# A helical minibinder against a Methylocystis SRPBCC protein

The target is an SRPBCC domain-containing protein from Methylocystis sp. B8, and the sequence used may be a single domain of it. The site is a largely hydrophobic surface where strands, loops and a short helix meet, with arginines at one edge.

Target: MVQRHIETEIEIEAPAACVWGILTDFNHMPSWNPFITGISGNLAQGETLSLRIAPPGKPAMRFNPVVLALSPNSELRWLGRVFVKGLLDGEHYFLLEPLDEKRTRLRHGEIFSGLLAGMLSGMLPATQQGFEAMNSALKAQAEMRQKS

Starting binder, 76 residues: MSEEENMSEEEKEEEAKKKMLRFLLKKYLKYVKKEGKFDSKSDYKQLKVVKNNNSDEFDDEFLEEIEEVLEKYGNQ

All structures and outcomes here are computed predictions, and none has been measured. Each step makes one or more swaps in the incumbent, the best design so far, and is compared with it. Swapped residues and numbered helices belong to the binder, and the residues they touch belong to the target.

## Helix 1 along the target

Step 1 is Lys17→Ile in helix 1. The lysine lies against Met61 and hydrogen-bonds to the backbone of Arg62. The variant ranks far worse, and no reliable complex emerges. Isoleucine is short and branched, with no side-chain donor, so it probably cannot replace that anchor.

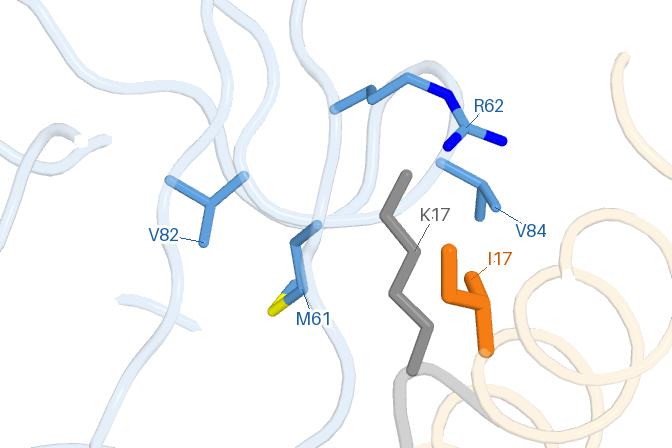
Lys17→Ile beside Met61, Arg62, Val82 and Val84, with the old side chain gray, the new one orange and target residues blue. Only one of the repeated predictions is pictured each time, with dashes for its possible hydrogen bonds; some don't hold up in repeat predictions, and the text doesn't count them.

Step 2 pairs Glu13→Arg with Leu25→Ala, both in helix 1. The glutamate forms salt bridges with Arg52 and Arg62 and touches Ala60, while the leucine meets Leu116. Predicted affinity falls sharply, leaving the binder's placement uncertain. Repulsion between arginines is the likely cause, though the smaller residue at 25 may contribute.

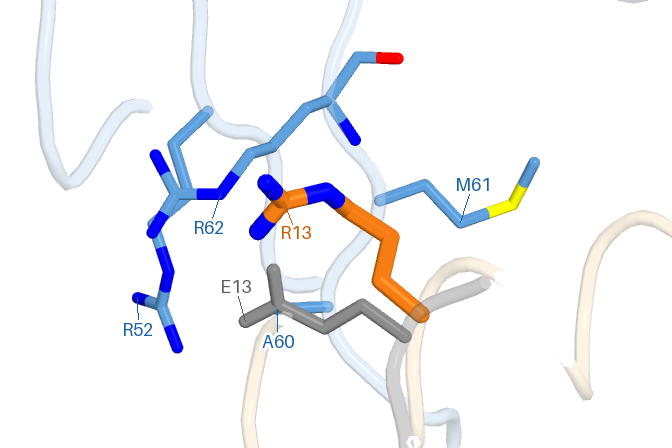
Glu13→Arg near Arg52, Ala60 and Arg62, with the variant overlaid on the earlier pose.

Step 3 tries Leu21→Tyr and Phe23→Met in the same helix, where the original residues touch Phe83 and Met123 respectively. It scores below the incumbent. The tyrosine reaches Val82 as well as Phe83, but the methionine finds no lasting partner. The binder's Lys27 and Gln46 also lose their hydrogen bonds to the target backbone, suggesting that the new shapes shift the fit.

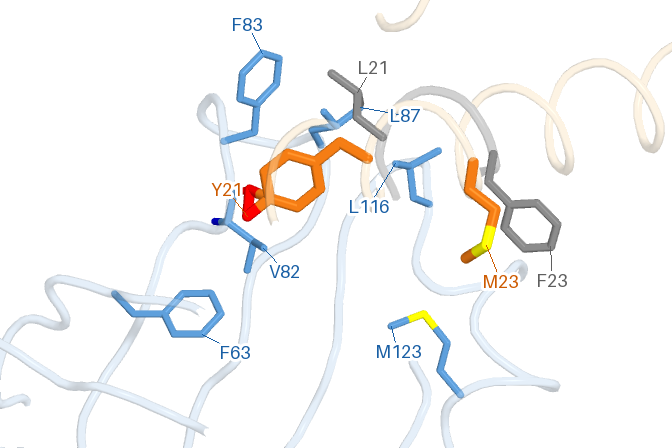
Leu21→Tyr and Phe23→Met with Val82, Phe83, Leu87 and Met123.

## Around Phe83 and the interface rim

Step 4 combines Ala16→Ser in helix 1 with Asn54→Leu in helix 2. The alanine rests on Pro59, and the asparagine has no consistent contact. This design ranks better and becomes the incumbent. The serine only grazes Pro59, Ala60 and Met61, whereas the leucine settles against Val84. That added hydrophobic contact plausibly outweighs a loosening between the binder's Leu25 and the target's Leu116, although neither swap is tested alone.

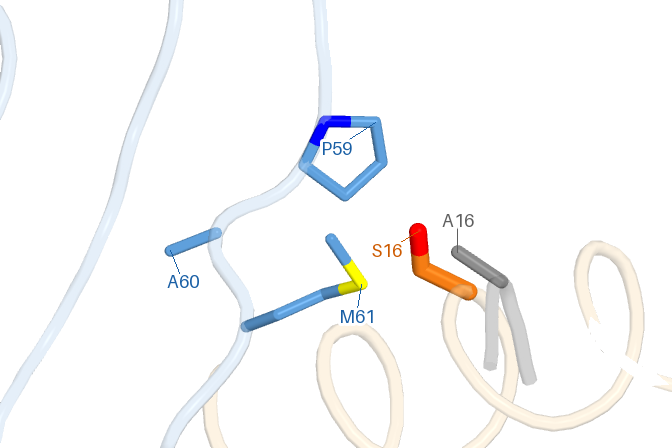
Ala16→Ser beside Pro59, Ala60 and Met61.

Step 5 makes Leu21→Ser and, in helix 2, Ser42→Pro. The leucine now touches both Phe83 and Leu87, while the serine brushes Met1. Predicted affinity is much lower. The new serine keeps only Phe83, the proline has no regular partner, and helix 1 loses contacts with Met119, Leu120 and Met123. A small polar residue probably underfills this greasy spot, and proline may also distort helix 2.

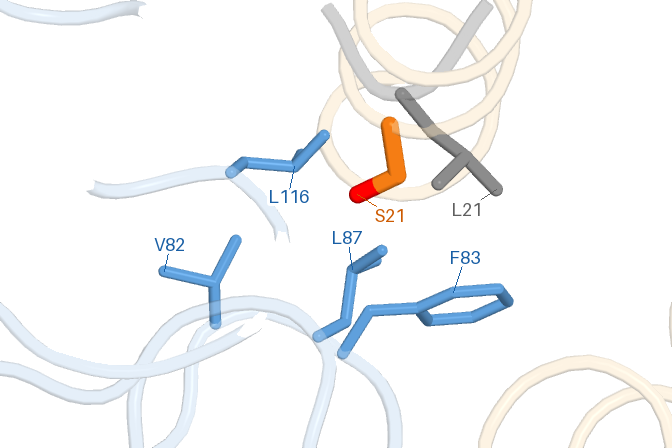
Leu21→Ser among Val82, Phe83, Leu87 and Leu116.

Step 6, Lys17→Phe, replaces the lysine that lies on Met61 and bonds to the Arg62 backbone. The result scores far below the incumbent and has no dependable binding geometry. Both a branched and an aromatic hydrophobe now fare poorly here, which suggests that the lysine's flexible reach and polar tip matter.

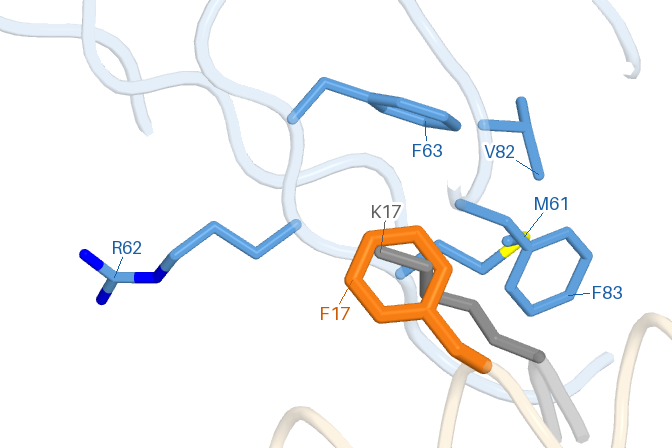
Lys17→Phe with Met61, Arg62, Phe63, Val82 and Phe83.

Step 7 is Ser42→Lys, at the serine that only skims Met1. Predicted affinity rises, and the swap is carried forward. The lysine makes fuller contact with Met1, perhaps because its long aliphatic stem spans a gap that serine cannot.

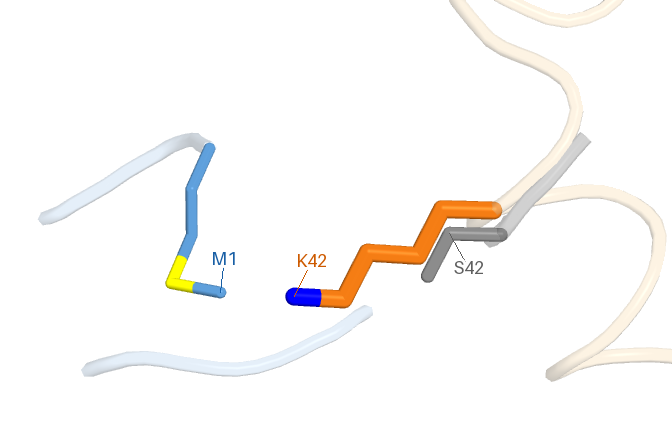
Ser42→Lys next to Met1.

## Helix 2 and the loop from Phe83 to Leu87

Step 8 joins Leu21→Gln with Gln46→Tyr in helix 2. The leucine sits on Phe83 and Leu87, and the glutamine touches Gly86 and Leu115 while hydrogen-bonding to the Lys85 backbone. The pair ranks far worse. Glutamine at 21 keeps both neighbors, but the tyrosine trades the old contacts for Met1, and the binder's Lys18 and Leu54 part from Phe83. Either an amide in a hydrophobic patch or an oversized ring at 46 could be responsible.

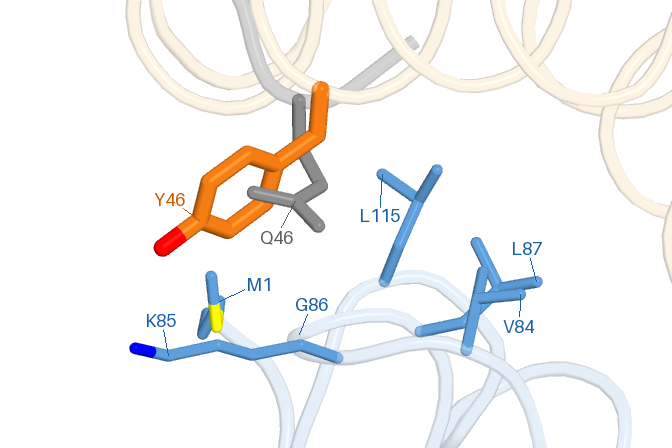
Gln46→Tyr with Met1, Lys85, Gly86 and Leu115.

Step 9 tries Val50→Leu and Leu54→Ile in helix 2. The valine touches Leu87, and the leucine now covers Phe83 and Val84. Predicted affinity falls. Position 50 retains its partner, but the isoleucine no longer holds against the target, and the binder's Gln46 loses its bond to Lys85. Branching near the backbone may leave position 54 short of the loop.

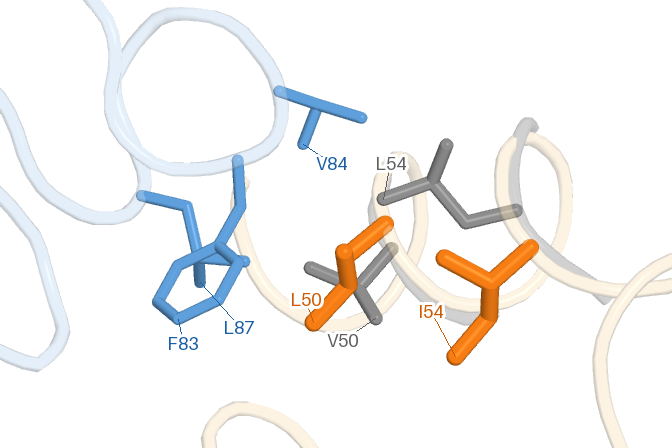
Val50→Leu and Leu54→Ile facing Phe83, Val84 and Leu87.

Step 10 brings Gln46→Ile and Glu57→Ile, also in helix 2. The glutamine bonds to the Lys85 backbone and touches Gly86 and Leu115, while the glutamate has no stable partner. The variant scores above the incumbent and replaces it. Ile46 keeps Gly86 and Leu115 without the hydrogen bond, Ile57 reaches Phe83, and the binder's Met20 picks up Val82. Broader hydrophobic cover of the loop probably pays for the lost bond, but the credit cannot be divided between the swaps.

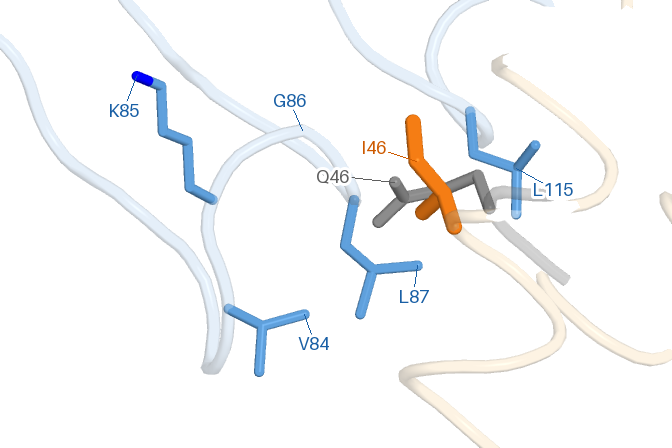
Gln46→Ile beside Lys85, Gly86, Leu87 and Leu115.

Step 11 couples Lys18→Val in helix 1 with Lys51→Tyr in helix 2. Lys18 leans on Phe83, whereas Lys51 makes no sustained contact. Predicted affinity drops steeply, and the complex is poorly defined. Losing the Phe83 contact is the more obvious suspect, though this pair cannot settle the question.

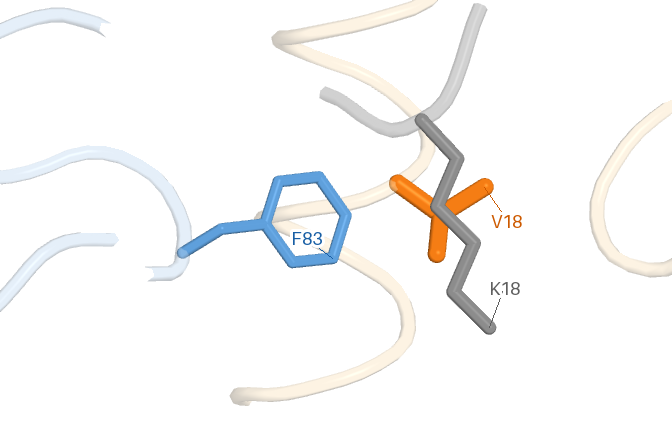
Lys18→Val next to Phe83.

Step 12 applies Lys18→Val alone, again replacing the lysine on Phe83. It too ranks far worse, with no trustworthy pose, so this swap is enough to do the damage. Valine may be too short to lie along the ring, and it lacks the positive charge that can favor an aromatic face.

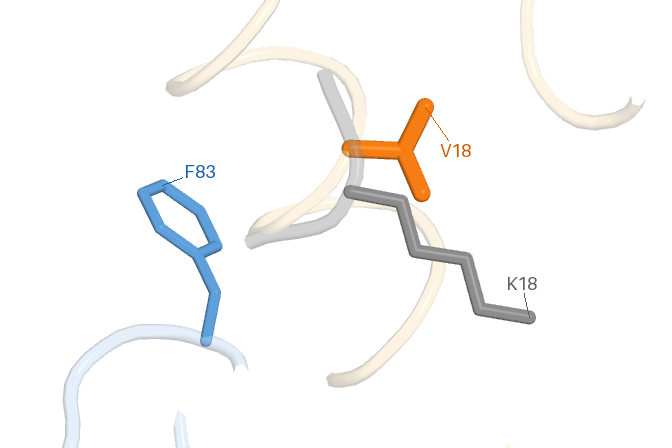
The single swap Lys18→Val beside Phe83.

## Helix 3 and the hydrophobic center

Step 13 is Phe62→Leu in helix 3, at a residue with no persistent target contact. Predicted affinity is essentially unchanged, and the incumbent stays. The leucine also stays clear of the target, which probably explains the indifference.

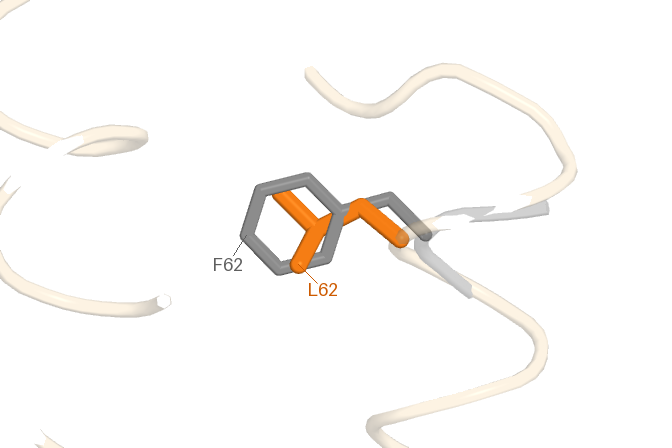
Phe62→Leu, with no target residue near enough to be drawn.

Step 14, Met20→Gly, removes a helix 1 side chain that spans Met61, Val82 and Met123. The design scores far below the incumbent and cannot be placed with confidence. Glycine would be expected to leave a cavity between the target's strands and helix, and may also weaken helix 1.

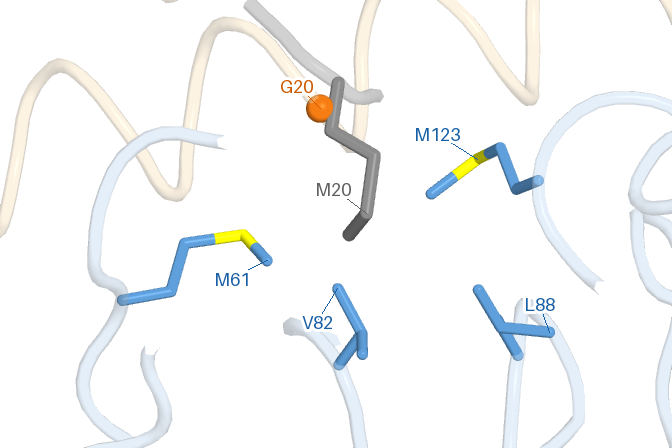
Met20→Gly among Met61, Val82, Leu88 and Met123, with the variant overlaid on the earlier pose.

Step 15 makes Leu54→Phe, where the leucine touches Phe83 and Val84. Predicted affinity is far lower. The ring keeps both partners, so the local contacts do not explain the drop. Farther away, the binder's Lys17 loses Phe63 and Phe83, and its Glu13 no longer lies against Arg52, hinting that the extra bulk displaces helix 1.

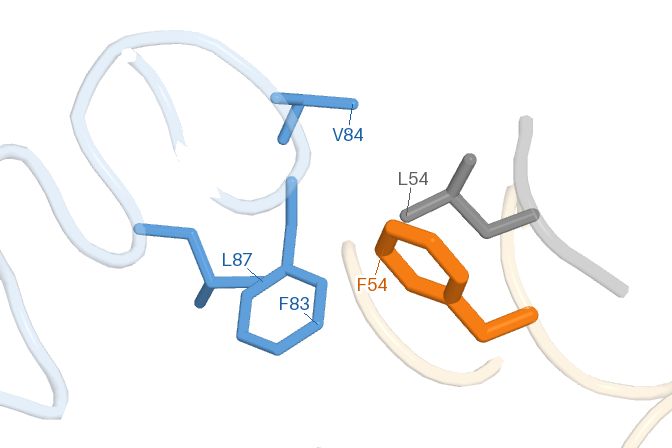
Leu54→Phe against Phe83, Val84 and Leu87.

Step 16 pairs Lys18→Trp with Val50→Ile, changing residues that touch Phe83 and Leu87 respectively. It ranks far worse and yields no credible arrangement of the chains. As with valine, position 18 may miss the lysine's slender shape or charge, although crowding at 50 is also possible.

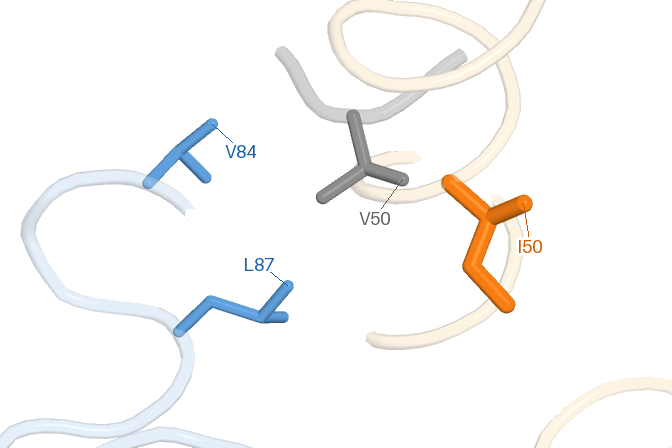
Val50→Ile near Val84 and Leu87.

Step 17 is Leu24→Phe in helix 1. The leucine nestles among Leu116, Met119, Leu120 and Met123. Predicted affinity falls a long way, and the docking becomes unreliable. The pocket seems to need leucine's shape, and a rigid ring probably overfills it.

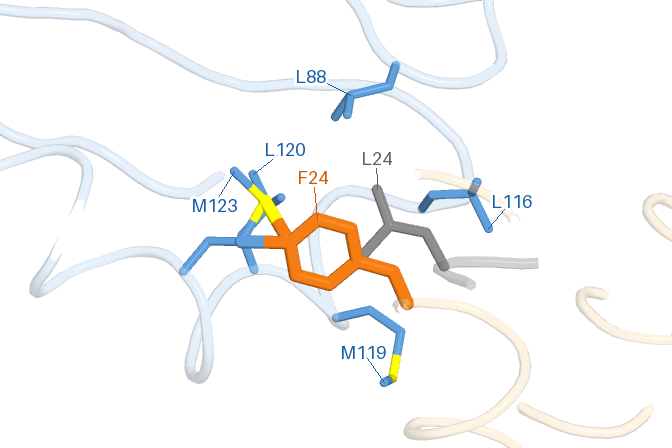
Leu24→Phe among Leu116, Met119, Leu120 and Met123.

## The arginine edge and helix 1

Step 18 combines Glu13→Asp with Leu24→Gln. The glutamate touches Ala60 and salt-bridges to Arg52 and Arg62, while the leucine fills the pocket between Leu116 and Met123. The variant scores far below the incumbent, with its position on the target unresolved. Aspartate keeps the charge but may lack the reach, and glutamine would bury a polar group, so either could be at fault.

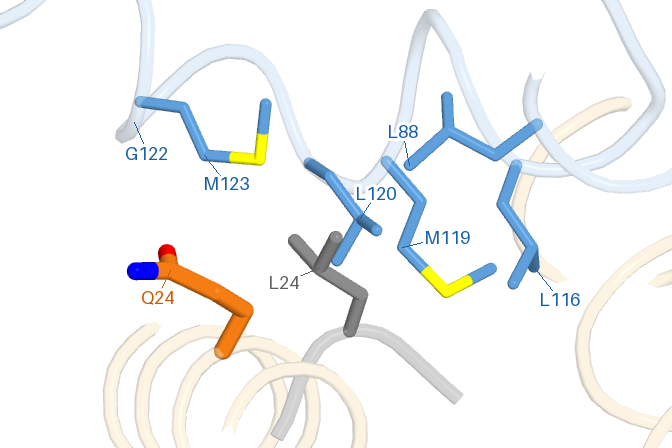
Leu24→Gln with Leu116, Met119, Leu120 and Met123.

Step 19 tries Glu13→Ala and Leu25→Val. The glutamate bridges Arg52 and Arg62, and the leucine now only brushes Leu116. Predicted affinity is much lower. The alanine touches Ala60 and Met61 but neither arginine, and the binder's Lys17 and Lys18 come away from Phe83. Since the valine keeps the same faint contact, the missing salt bridges are the likelier cause.

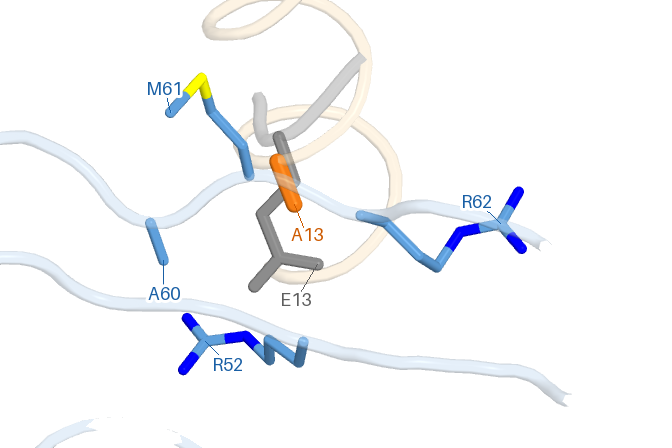
Glu13→Ala with Arg52, Ala60, Met61 and Arg62.

## The resulting complex

The best design comes from step 10 and carries Ala16→Ser, Ser42→Lys, Gln46→Ile, Asn54→Leu and Glu57→Ile. It ranks far better than the start, and its interface is predicted with confidence.

Final binder: MSEEENMSEEEKEEESKKKMLRFLLKKYLKYVKKEGKFDSKKDYKILKVVKNNLSDIFDDEFLEEIEEVLEKYGNQ

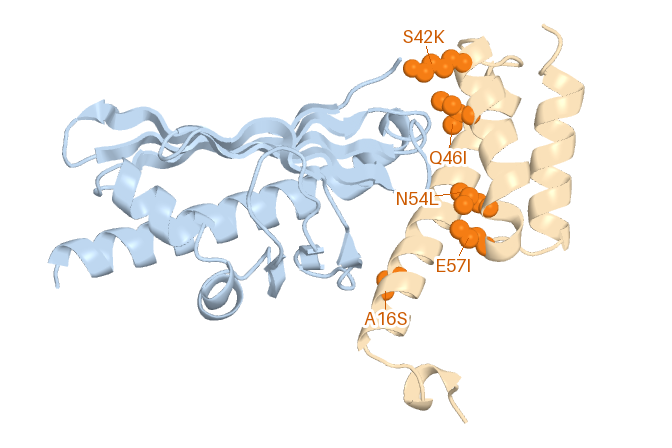
The whole final complex, with the target pale blue, the binder pale orange and side chains that differ from the start as orange spheres.

## What this target wants

On helix 1, the predictions favor Met20 and Leu24 filling the hydrophobic center, Lys17 bonding to the target's Arg62 backbone, and Lys18 lying against the target's Phe83. Single swaps support each of these. Paired swaps also point to a long acidic side chain at 13 for the target's arginines and a leucine at 21. The binder's Lys27, Tyr28 and Tyr31 cover the target's Met119 but remain untested.

On helix 2, they favor medium-sized aliphatic residues along the target's Phe83 to Leu87 loop: Ile46, Val50, Leu54 and Ile57. Lysine is preferred to serine at 42, although its contact with the target's Met1 is not a firm feature of the final model.

The changes to avoid are hydrophobic replacements for Lys17 and Lys18, loss of the side chain at 20, aromatic rings at 24 or 54, and probably polar residues at 21 or 24 and a shorter or non-acidic residue at 13.